Editing a minibinder against UPF0102 protein A2Y40_02925

The target, from unclassified Candidatus Margulisiibacteriota: MTTISKNIGDSGELLASQYLTEKSYIIRETNYHSKYGEIDLIAQDADTLVFVEVKNYSKSNYISLYNAISKHKQQKIIRTAKKYLLDKQIADMPSRFDVVLFEEGHFIEHIEGAFFI

The starting binder, 68 residues long: SGYTLRESIELLVRFLIENLPLPPAKAFYRIFKRKAENADTEEDREIFERALRELDEAMAERAREAGQ

Computed backbone of the complex, before any changes:
């Protein structure tokens, strides 16, 4: 299936997993949790480890777009990603941080490399 | 209620300008363009069109600074 699912649910993680799998990403973890925060998806794009923030926002809540890329969110994701790398003993894999946006269950955008390290 | 559409987009644009030339700025430019083209009201269209102008101006300013 090459189209993004139109089955509108509240879980953006499922929608994003389907989207990324259709682009040949491998899903490594969902909802990875640490004491510093959580990461919605951890995926692999060829040799690159991809930490993914997913936002499925409503038309009435555009502030969530800002929150998806805010510095506060970035700090939490970076700390949690470092914990994941330590726990899995990953030393030499390139990584990046992506954002995948849905509006009321419809795909809007995939922002590759949204955060700097 | 919380933030209006205008306030939310203004905050987002300010953040994007402060962090140019990040990939998010290009992505949100595309999003704002689609939103302006598909806006349900003239007010919404004007909000997104203003966001596009501000991003265009900021990107042009950065290009001039980089070329000097």
């Amino acid at each position: 299936m090459t189209t993004i699912s139109k089955n509108i649910g509240d879980s953006g993680e499922l929608l994003a997993s389907q989207y990324l799998t259709e682009k040949s990403y491998i899903i490594r973890e969902t909802n990875y949790h640490s004491k510093y925060g959580e990461i919605d998806l951890i995926a692999q794009d060829a040799d690159t480890l991809v930490f993914v923030e997913v936002k499925n926002y409503s038309k009435s809540n555009y502030i969530s777009l800002y929150n998806a890329i805010s510095k506060h969110k970035q700090q939490k994701i970076i700390r949690t990603a470092k914990k994941y790398l330590l726990d899995k003993q990953i030393a030499d894999m390139p990584s990046r941080f992506d954002v995948v946006l849905f509006e009321e269950g419809h795909f809007i955008e995939h922002i590759e490399g949204a955060f700097f390290i | 209620s919380g933030y209006t559409l205008r306030e939310s987009i203004e905050l987002l644009v300010r953040f994007l300008i402060e962090n140019l030339p990040l990939p998010p700025a290009k992505a949100f430019y595309r999003i704002f363009k689609r939103k302006a083209e598909n806006a349900d009201t003239e007010e919404d269209r004007e909000i997104f069109e203003r966001a596009l102008r501000e991003l265009d101006e900021a990107m042009a300013e950065r290009a001039r600074e980089a070329g000097q």

The binder's first helix lies along a helical stretch of the target, from Tyr62 to Lys71. Its second helix reaches the target's strand residues, including Leu101, Glu103, Ile108, Glu109 and Ile111. All structures and outcomes here are computer predictions, not laboratory measurements. Each round edits the running best, initially the starting binder, and is compared with it.

What happens with Arg30Thr/Lys35Met in the second helix? The pair is disfavored by the calculation and is dropped. The binder's Arg30 forms a salt bridge with target Glu109, while its Lys35 pairs with target Glu103 and rests on Tyr62. The edited binder has no reliable placement, but neutral replacements cannot make those salt bridges, a plausible cost.

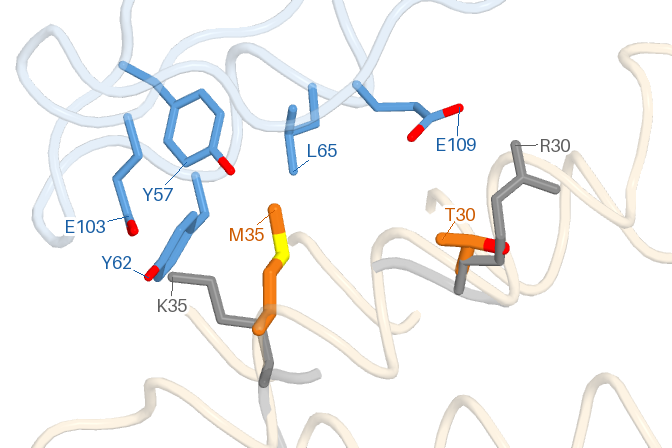
Lys35Met and Arg30Thr near target Tyr62, Glu103 and Glu109, with old side chains gray, new ones orange and target residues blue. Only one of the repeated predictions is pictured each time, with dashes for its possible hydrogen bonds; some don't hold up in repeat predictions, and the text doesn't count them.

How does Ser8Leu/Leu11Gly/Arg30Lys fare? It is strongly disfavored and set aside. In the first helix, Ser8 sits against target Tyr62 and Ile63, and Leu11 against Tyr66. The model cannot place the variant with confidence. Leucine may crowd position 8, glycine removes a side chain and tends to weaken helices, and lysine shortens the reach toward target Glu109; any of these could matter.

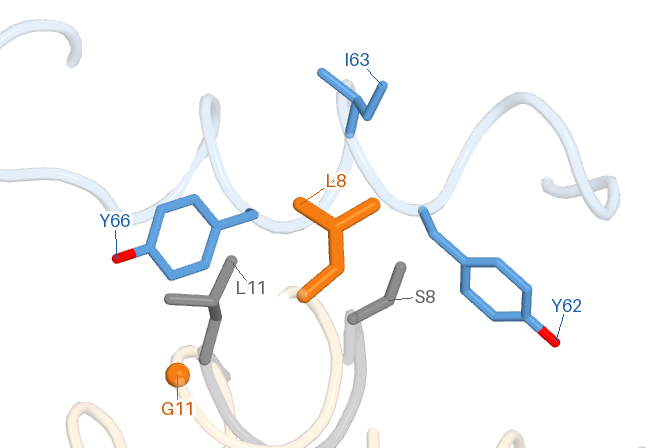
Ser8Leu and Leu11Gly beside target Tyr62, Ile63 and Chain neighbour Tyr66.

What about Ser8Ala/Phe15Ile, both in the first helix? The calculation favors it, and it becomes the running best. The binder's Ala8 keeps serine's contacts with target Tyr62 and Ile63. Its Ile15 holds target Tyr66 and Ile69 but gives up phenylalanine's reach to Ser70 and Lys71, while binder Leu16 now meets Ile69. Compact nonpolar groups may seat the helix better, though neither edit can be credited separately.

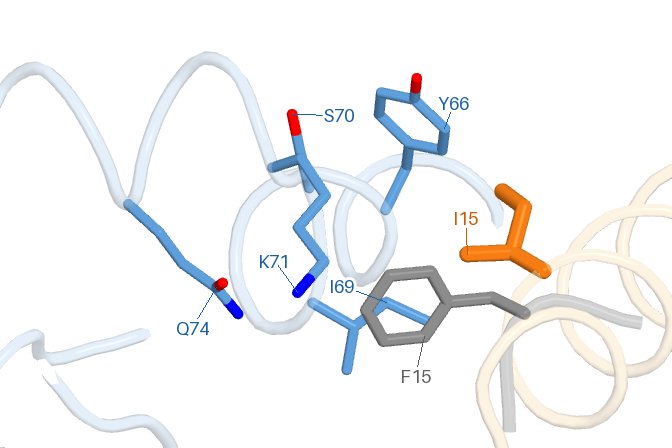
Phe15Ile with target Tyr66, Ile69, Ser70, Lys71 and Gln74.

Where does Ile9Leu/Ile15Leu/Phe48Tyr lead? To a variant that is heavily disfavored and discarded. The binder's Leu9 still touches target Tyr62, but its Leu15 keeps only Tyr66, losing Ile69. In the third helix, Tyr48 hydrogen-bonds to target Tyr62, which phenylalanine only grazed. Meanwhile binder Lys35 loses its hydrogen bond and packing with that tyrosine, and Ala8 leaves target Ile63. The new bond may come at the expense of existing contacts.

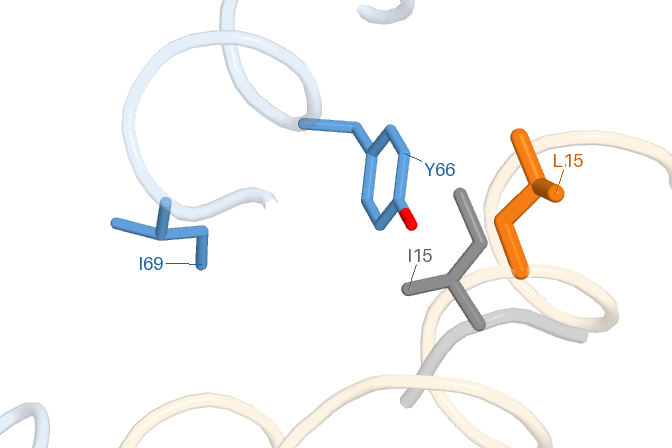
Ile15Leu next to target Tyr66 and Ile69.

What does Arg30Asn do alone? It is disfavored, so arginine stays. The salt bridge to target Glu109 disappears, and asparagine finds no lasting partner. This isolated edit suggests that a long, positively charged side chain is useful here.

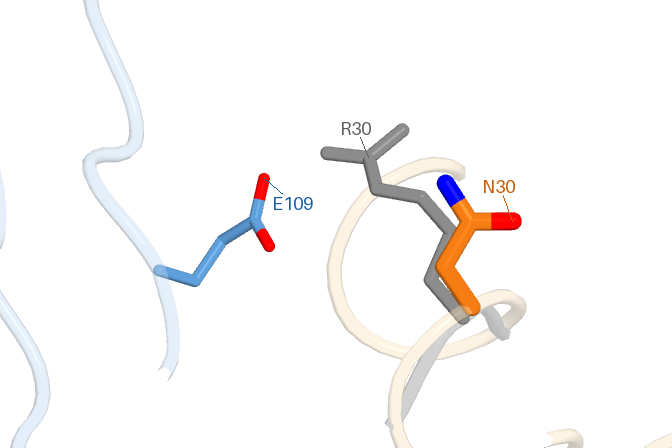
Arg30Asn opposite target Glu109.

And Ala8Lys, also alone? The calculation disfavors it by a wide margin, and alanine remains. The binder's Ala8 nestles against target Tyr62 and Ile63; with lysine, no dependable arrangement of the complex emerges. A long, charged side chain probably fits poorly in this close, largely nonpolar spot.

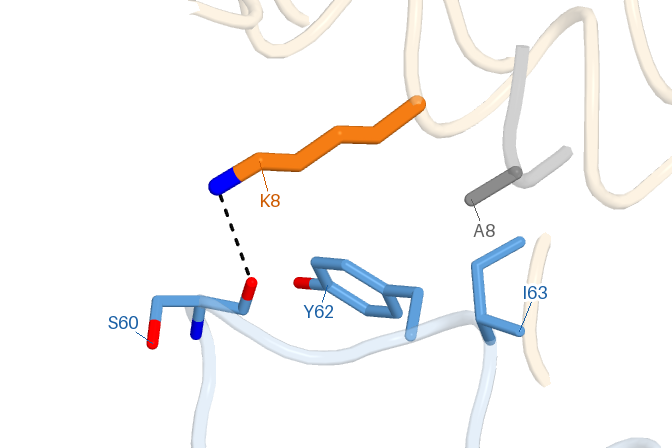
Ala8Lys near target Ser60, Tyr62 and Ile63.

How is Leu11Ile/Ala27Val/Phe48Met judged? It is strongly disfavored and goes no further. Beforehand, binder Leu11 touches target Ile63, Ala27 in the second helix lies against target Glu109 and Ile111, and Phe48 brushes target Tyr62. The variant's position is too uncertain to read new contacts. Branched valine might crowd the target's strand, but the edits cannot be separated.

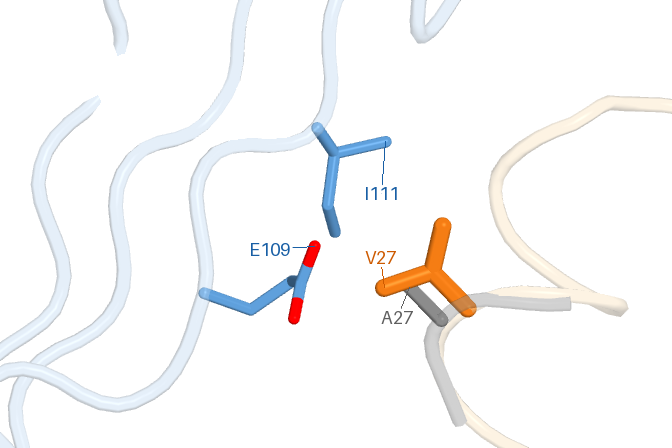
Ala27Val facing target Glu109 and Ile111.

What comes of Leu11Ile/Pro24Met? This pair is favored and becomes the running best. The binder's Ile11 touches target Ile63, as leucine did. Early in the second helix, Met24 trades proline's contact with target Ile111 for Ile69 while keeping Ala114. Binder Leu12 also gains target Tyr62, and Pro23 leaves target Gly113. Flexible methionine may fill the nonpolar space better. Evidently Ile11 is tolerated, which shifts suspicion for the previous round toward its companions.

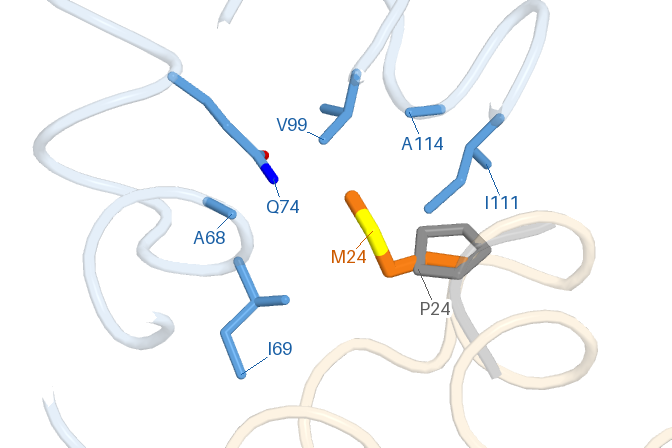
Pro24Met among target Ala68, Ile69, Gln74, Val99, Ile111 and Ala114.

What is the effect of Leu12Ile/Arg14Lys/Glu57Ala? The calculation is essentially indifferent, and the running best stands. In the first helix, Leu12 spans target Tyr62, Leu65, Tyr66 and Ile69, whereas isoleucine keeps only Leu65 and Ile69. Binder positions 14 and 57 have no stable target contact before or after. The contacts do not explain why the narrower packing costs so little.

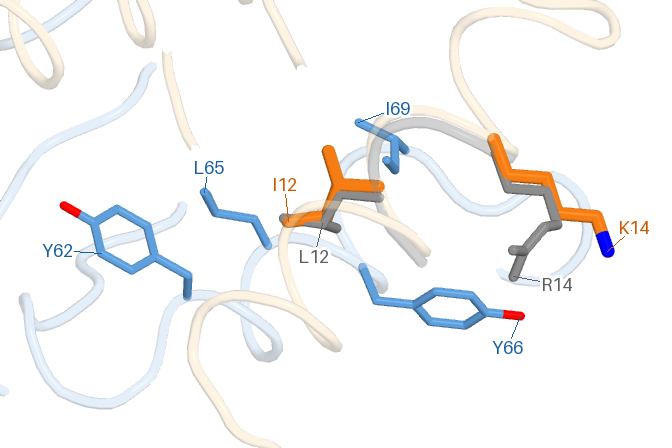
Leu12Ile and Arg14Lys with target Tyr62, Leu65, Tyr66 and Ile69.

How does Ile15Ala turn out? It is favored by the calculation and carried forward. Alanine still touches target Tyr66 and Ile69, and binder Ile11 now reaches Tyr66 too. A methyl group seems sufficient here, perhaps letting the helices settle together, and alanine also suits helical structure better than isoleucine.

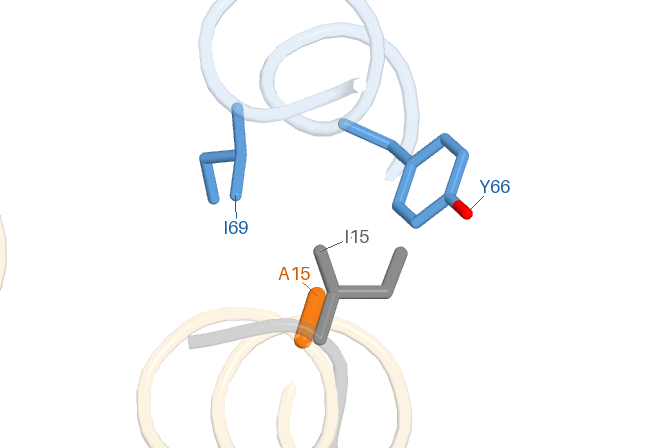
Ile15Ala against target Tyr66 and Ile69.

What follows from Asp40Glu? It is neither favored nor disfavored, and is not adopted. This binder loop position makes no persistent target contact with either residue, so keeping the charge while lengthening the side chain probably changes little.

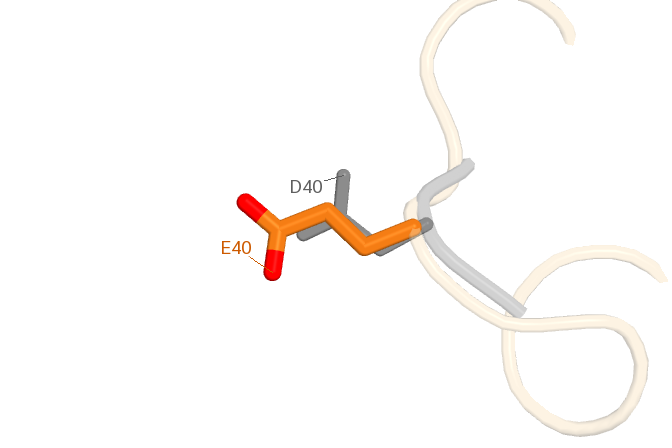
Asp40Glu, with no target residue near enough to draw.

What does the calculation make of Leu5Tyr/Phe28Tyr? It strongly disfavors the pair, which is dropped. In the first helix, Tyr5 adds target Lys59 to leucine's contact with Tyr62. In the second, Tyr28 keeps target Leu65, Ile69 and Leu101 and adds Ile111. However, binder Leu12 loses target Tyr62 and Tyr66, and Lys35 loses its hydrogen bond to Tyr62. A hydroxyl among nonpolar residues, or extra bulk at position 5, may unsettle the fit.

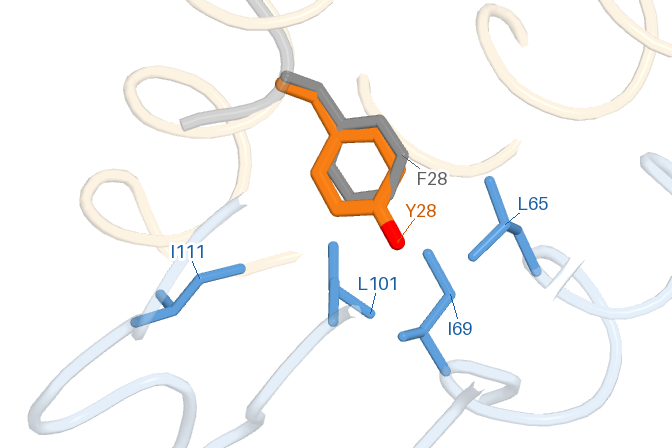
Phe28Tyr amid target Leu65, Ile69, Leu101 and Ile111.

How about Ala8Met/Pro21Gly/Ala27Met? It is heavily disfavored and left behind. The binder's Met8 keeps target Tyr62 but loses Ile63, and Gly21, in the loop after the first helix, gives up a faint touch on target Ala114. Its Met27 extends beyond target Ile111 to Leu101 and Glu109, while binder Ile31 loses Glu109. Enlarging both alanines may prop the binder away from its earlier seat.

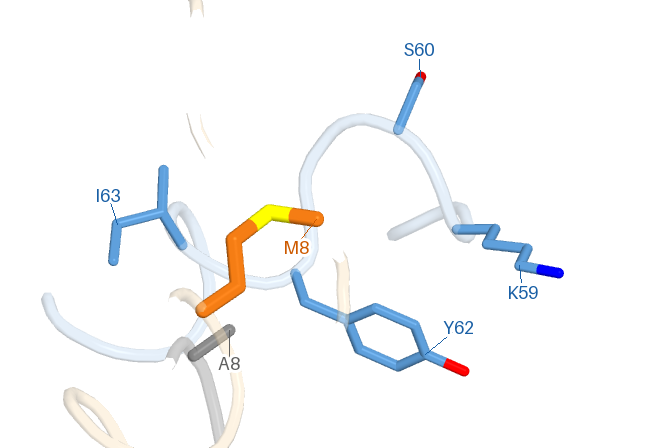
Ala8Met near target Lys59, Ser60, Tyr62 and Ile63.

What results from Ile11Met/Leu16Phe/Leu20Asn? The set is strongly disfavored and is not kept. The binder's Met11 retains target Ile63 but loses Tyr66, and its Phe16 lacks leucine's contact with target Ile69. Loop position 20 has no consistent contact as either leucine or asparagine. Thinner packing along the first helix is a likely explanation.

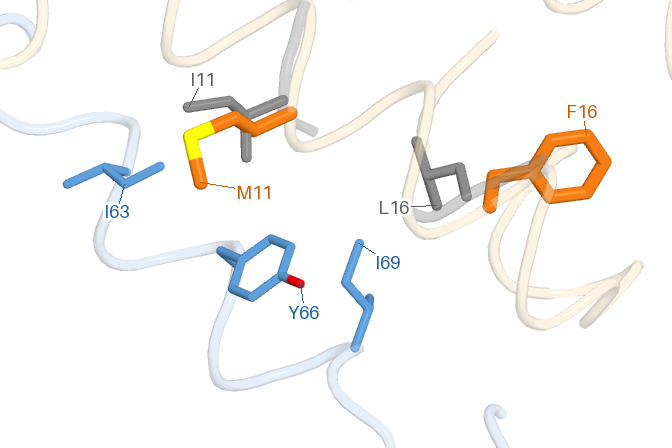
Ile11Met and Leu16Phe alongside target Ile63, Tyr66 and Ile69.

Where does Leu20Val/Arg30His land? The calculation disfavors it, leaving the running best unchanged. The binder's Val20 gains a contact with target Ile69, but His30 does not maintain arginine's salt bridge to target Glu109. Histidine is shorter and mostly uncharged at neutral pH, and the result echoes Arg30Asn.

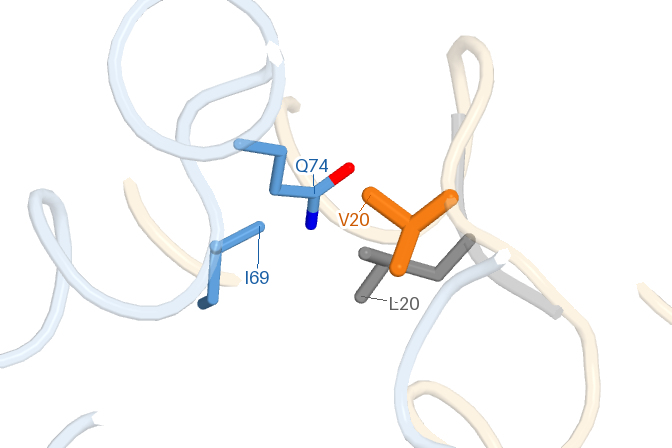
Leu20Val near target Ile69 and Gln74.

What happens with Asn19Gln/Leu20Asn/Pro21Gly, where the first helix ends? It is favored and becomes the running best. The binder's Gln19 still rests on target Lys71 and adds a hydrogen bond to its backbone. Where leucine had no regular partner, Asn20 lies against target Ile69 and hydrogen-bonds to its backbone and to Gln74. Gly21 drops proline's light touch on target Ala114. Asn20 made no such bonds in its earlier round, so its neighbours may matter, with glycine perhaps freeing the loop to turn.

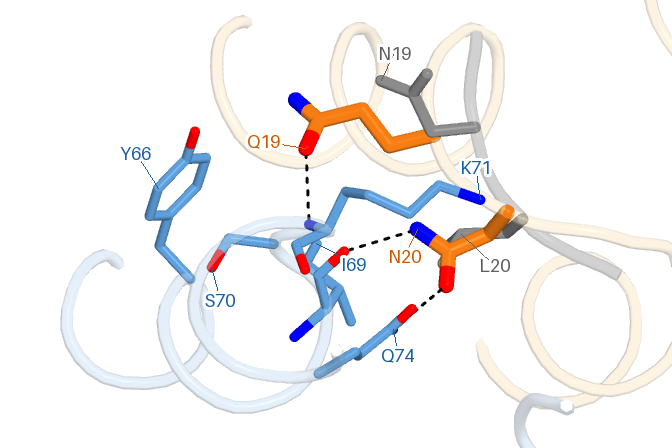
Asn19Gln and Leu20Asn with target Tyr66, Ile69, Ser70, Lys71 and Gln74.

How does Leu16Ser/Phe28Leu compare? It is disfavored by a large margin and discarded. Binder Leu16 packs against target Ile69, and Phe28 against target Leu65, Ile69 and Leu101; both replacements merely skim Ile69. Binder Met24 shifts from target Ala114 to Ile111. The smaller side chains probably leave this hydrophobic patch underfilled.

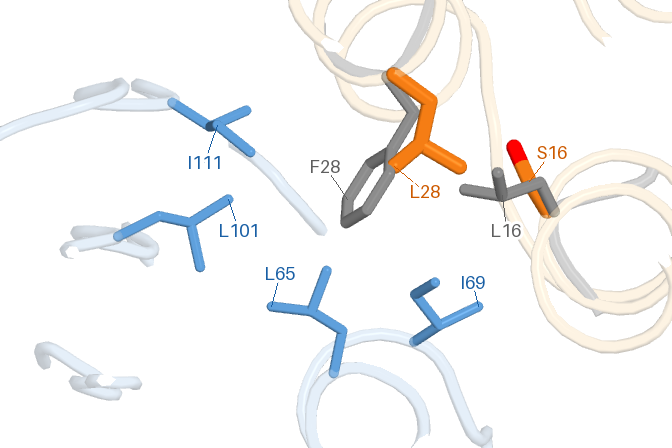
Phe28Leu and Leu16Ser near target Leu65, Ile69, Leu101 and Ile111.

What about Ile11Leu/Asn20Met/Glu57Ala? The calculation disfavors it, and the running best holds. The binder's Leu11 keeps target Ile63 but loses Tyr66, Met20 loses all of asparagine's contacts, and position 57 stays off the interface. Binder Gln19 takes over the bonds to the target's Ile69 backbone and Gln74 but releases the Lys71 backbone, while Ala15 loses Ile69 and Leu12 loses Tyr62. One amide apparently cannot do the work of both, though the lost packing may also count.

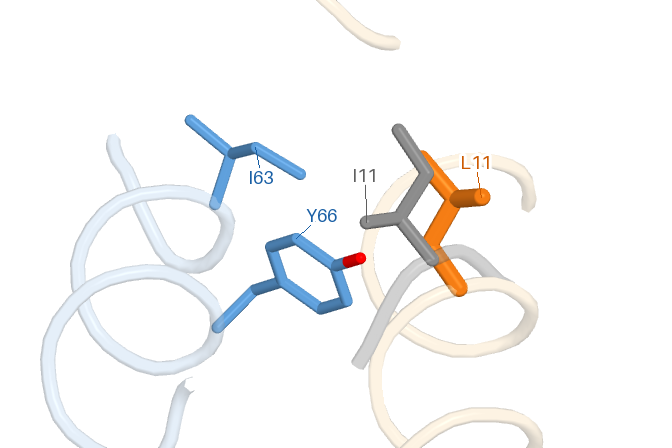
Ile11Leu beside target Ile63 and Tyr66.

The overall best carries Ser8Ala/Leu11Ile/Phe15Ala/Asn19Gln/Leu20Asn/Pro21Gly/Pro24Met. It is strongly favored over the start, and its interface is predicted with confidence.

Its sequence: SGYTLREAIEILVRALIEQNGLPMAKAFYRIFKRKAENADTEEDREIFERALRELDEAMAERAREAGQ

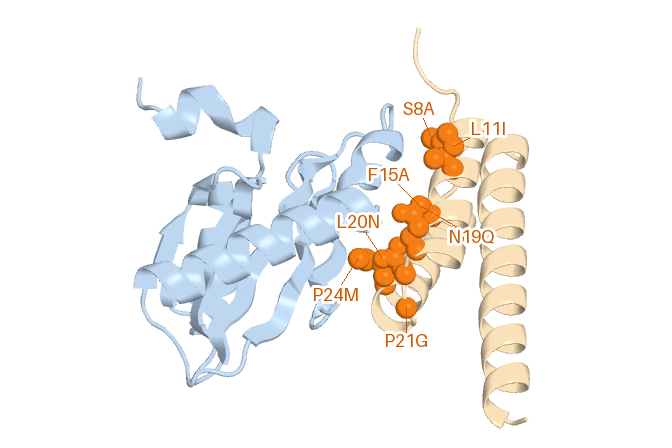
The final complex, with the target pale blue, the binder pale orange and side chains that differ from the start as orange spheres.

So what does this target want from a binder? The predictions favor close nonpolar packing against target Tyr62, Ile63, Leu65, Tyr66, Ile69 and Leu101. On the binder, that means alanine at 8 and 15, isoleucine at 11, aliphatic side chains at 12 and 16, methionine at 24 and phenylalanine at 28, with Ala27 against target Ile111. Around this core they favor binder Gln19 and Asn20, followed by Gly21, for hydrogen bonds to the target's backbone and Gln74. Binder Arg30 and Lys35 supply positive charge opposite target Glu109 and Glu103, and the unedited Arg34 also pairs with Glu109.

The predictions argue most directly against lysine at binder position 8 and against losing the salt bridge at 30. Grouped edits also caution against enlarging 8 or 27, replacing Leu16 or Phe28, and adding contacts that displace established ones around target Tyr62.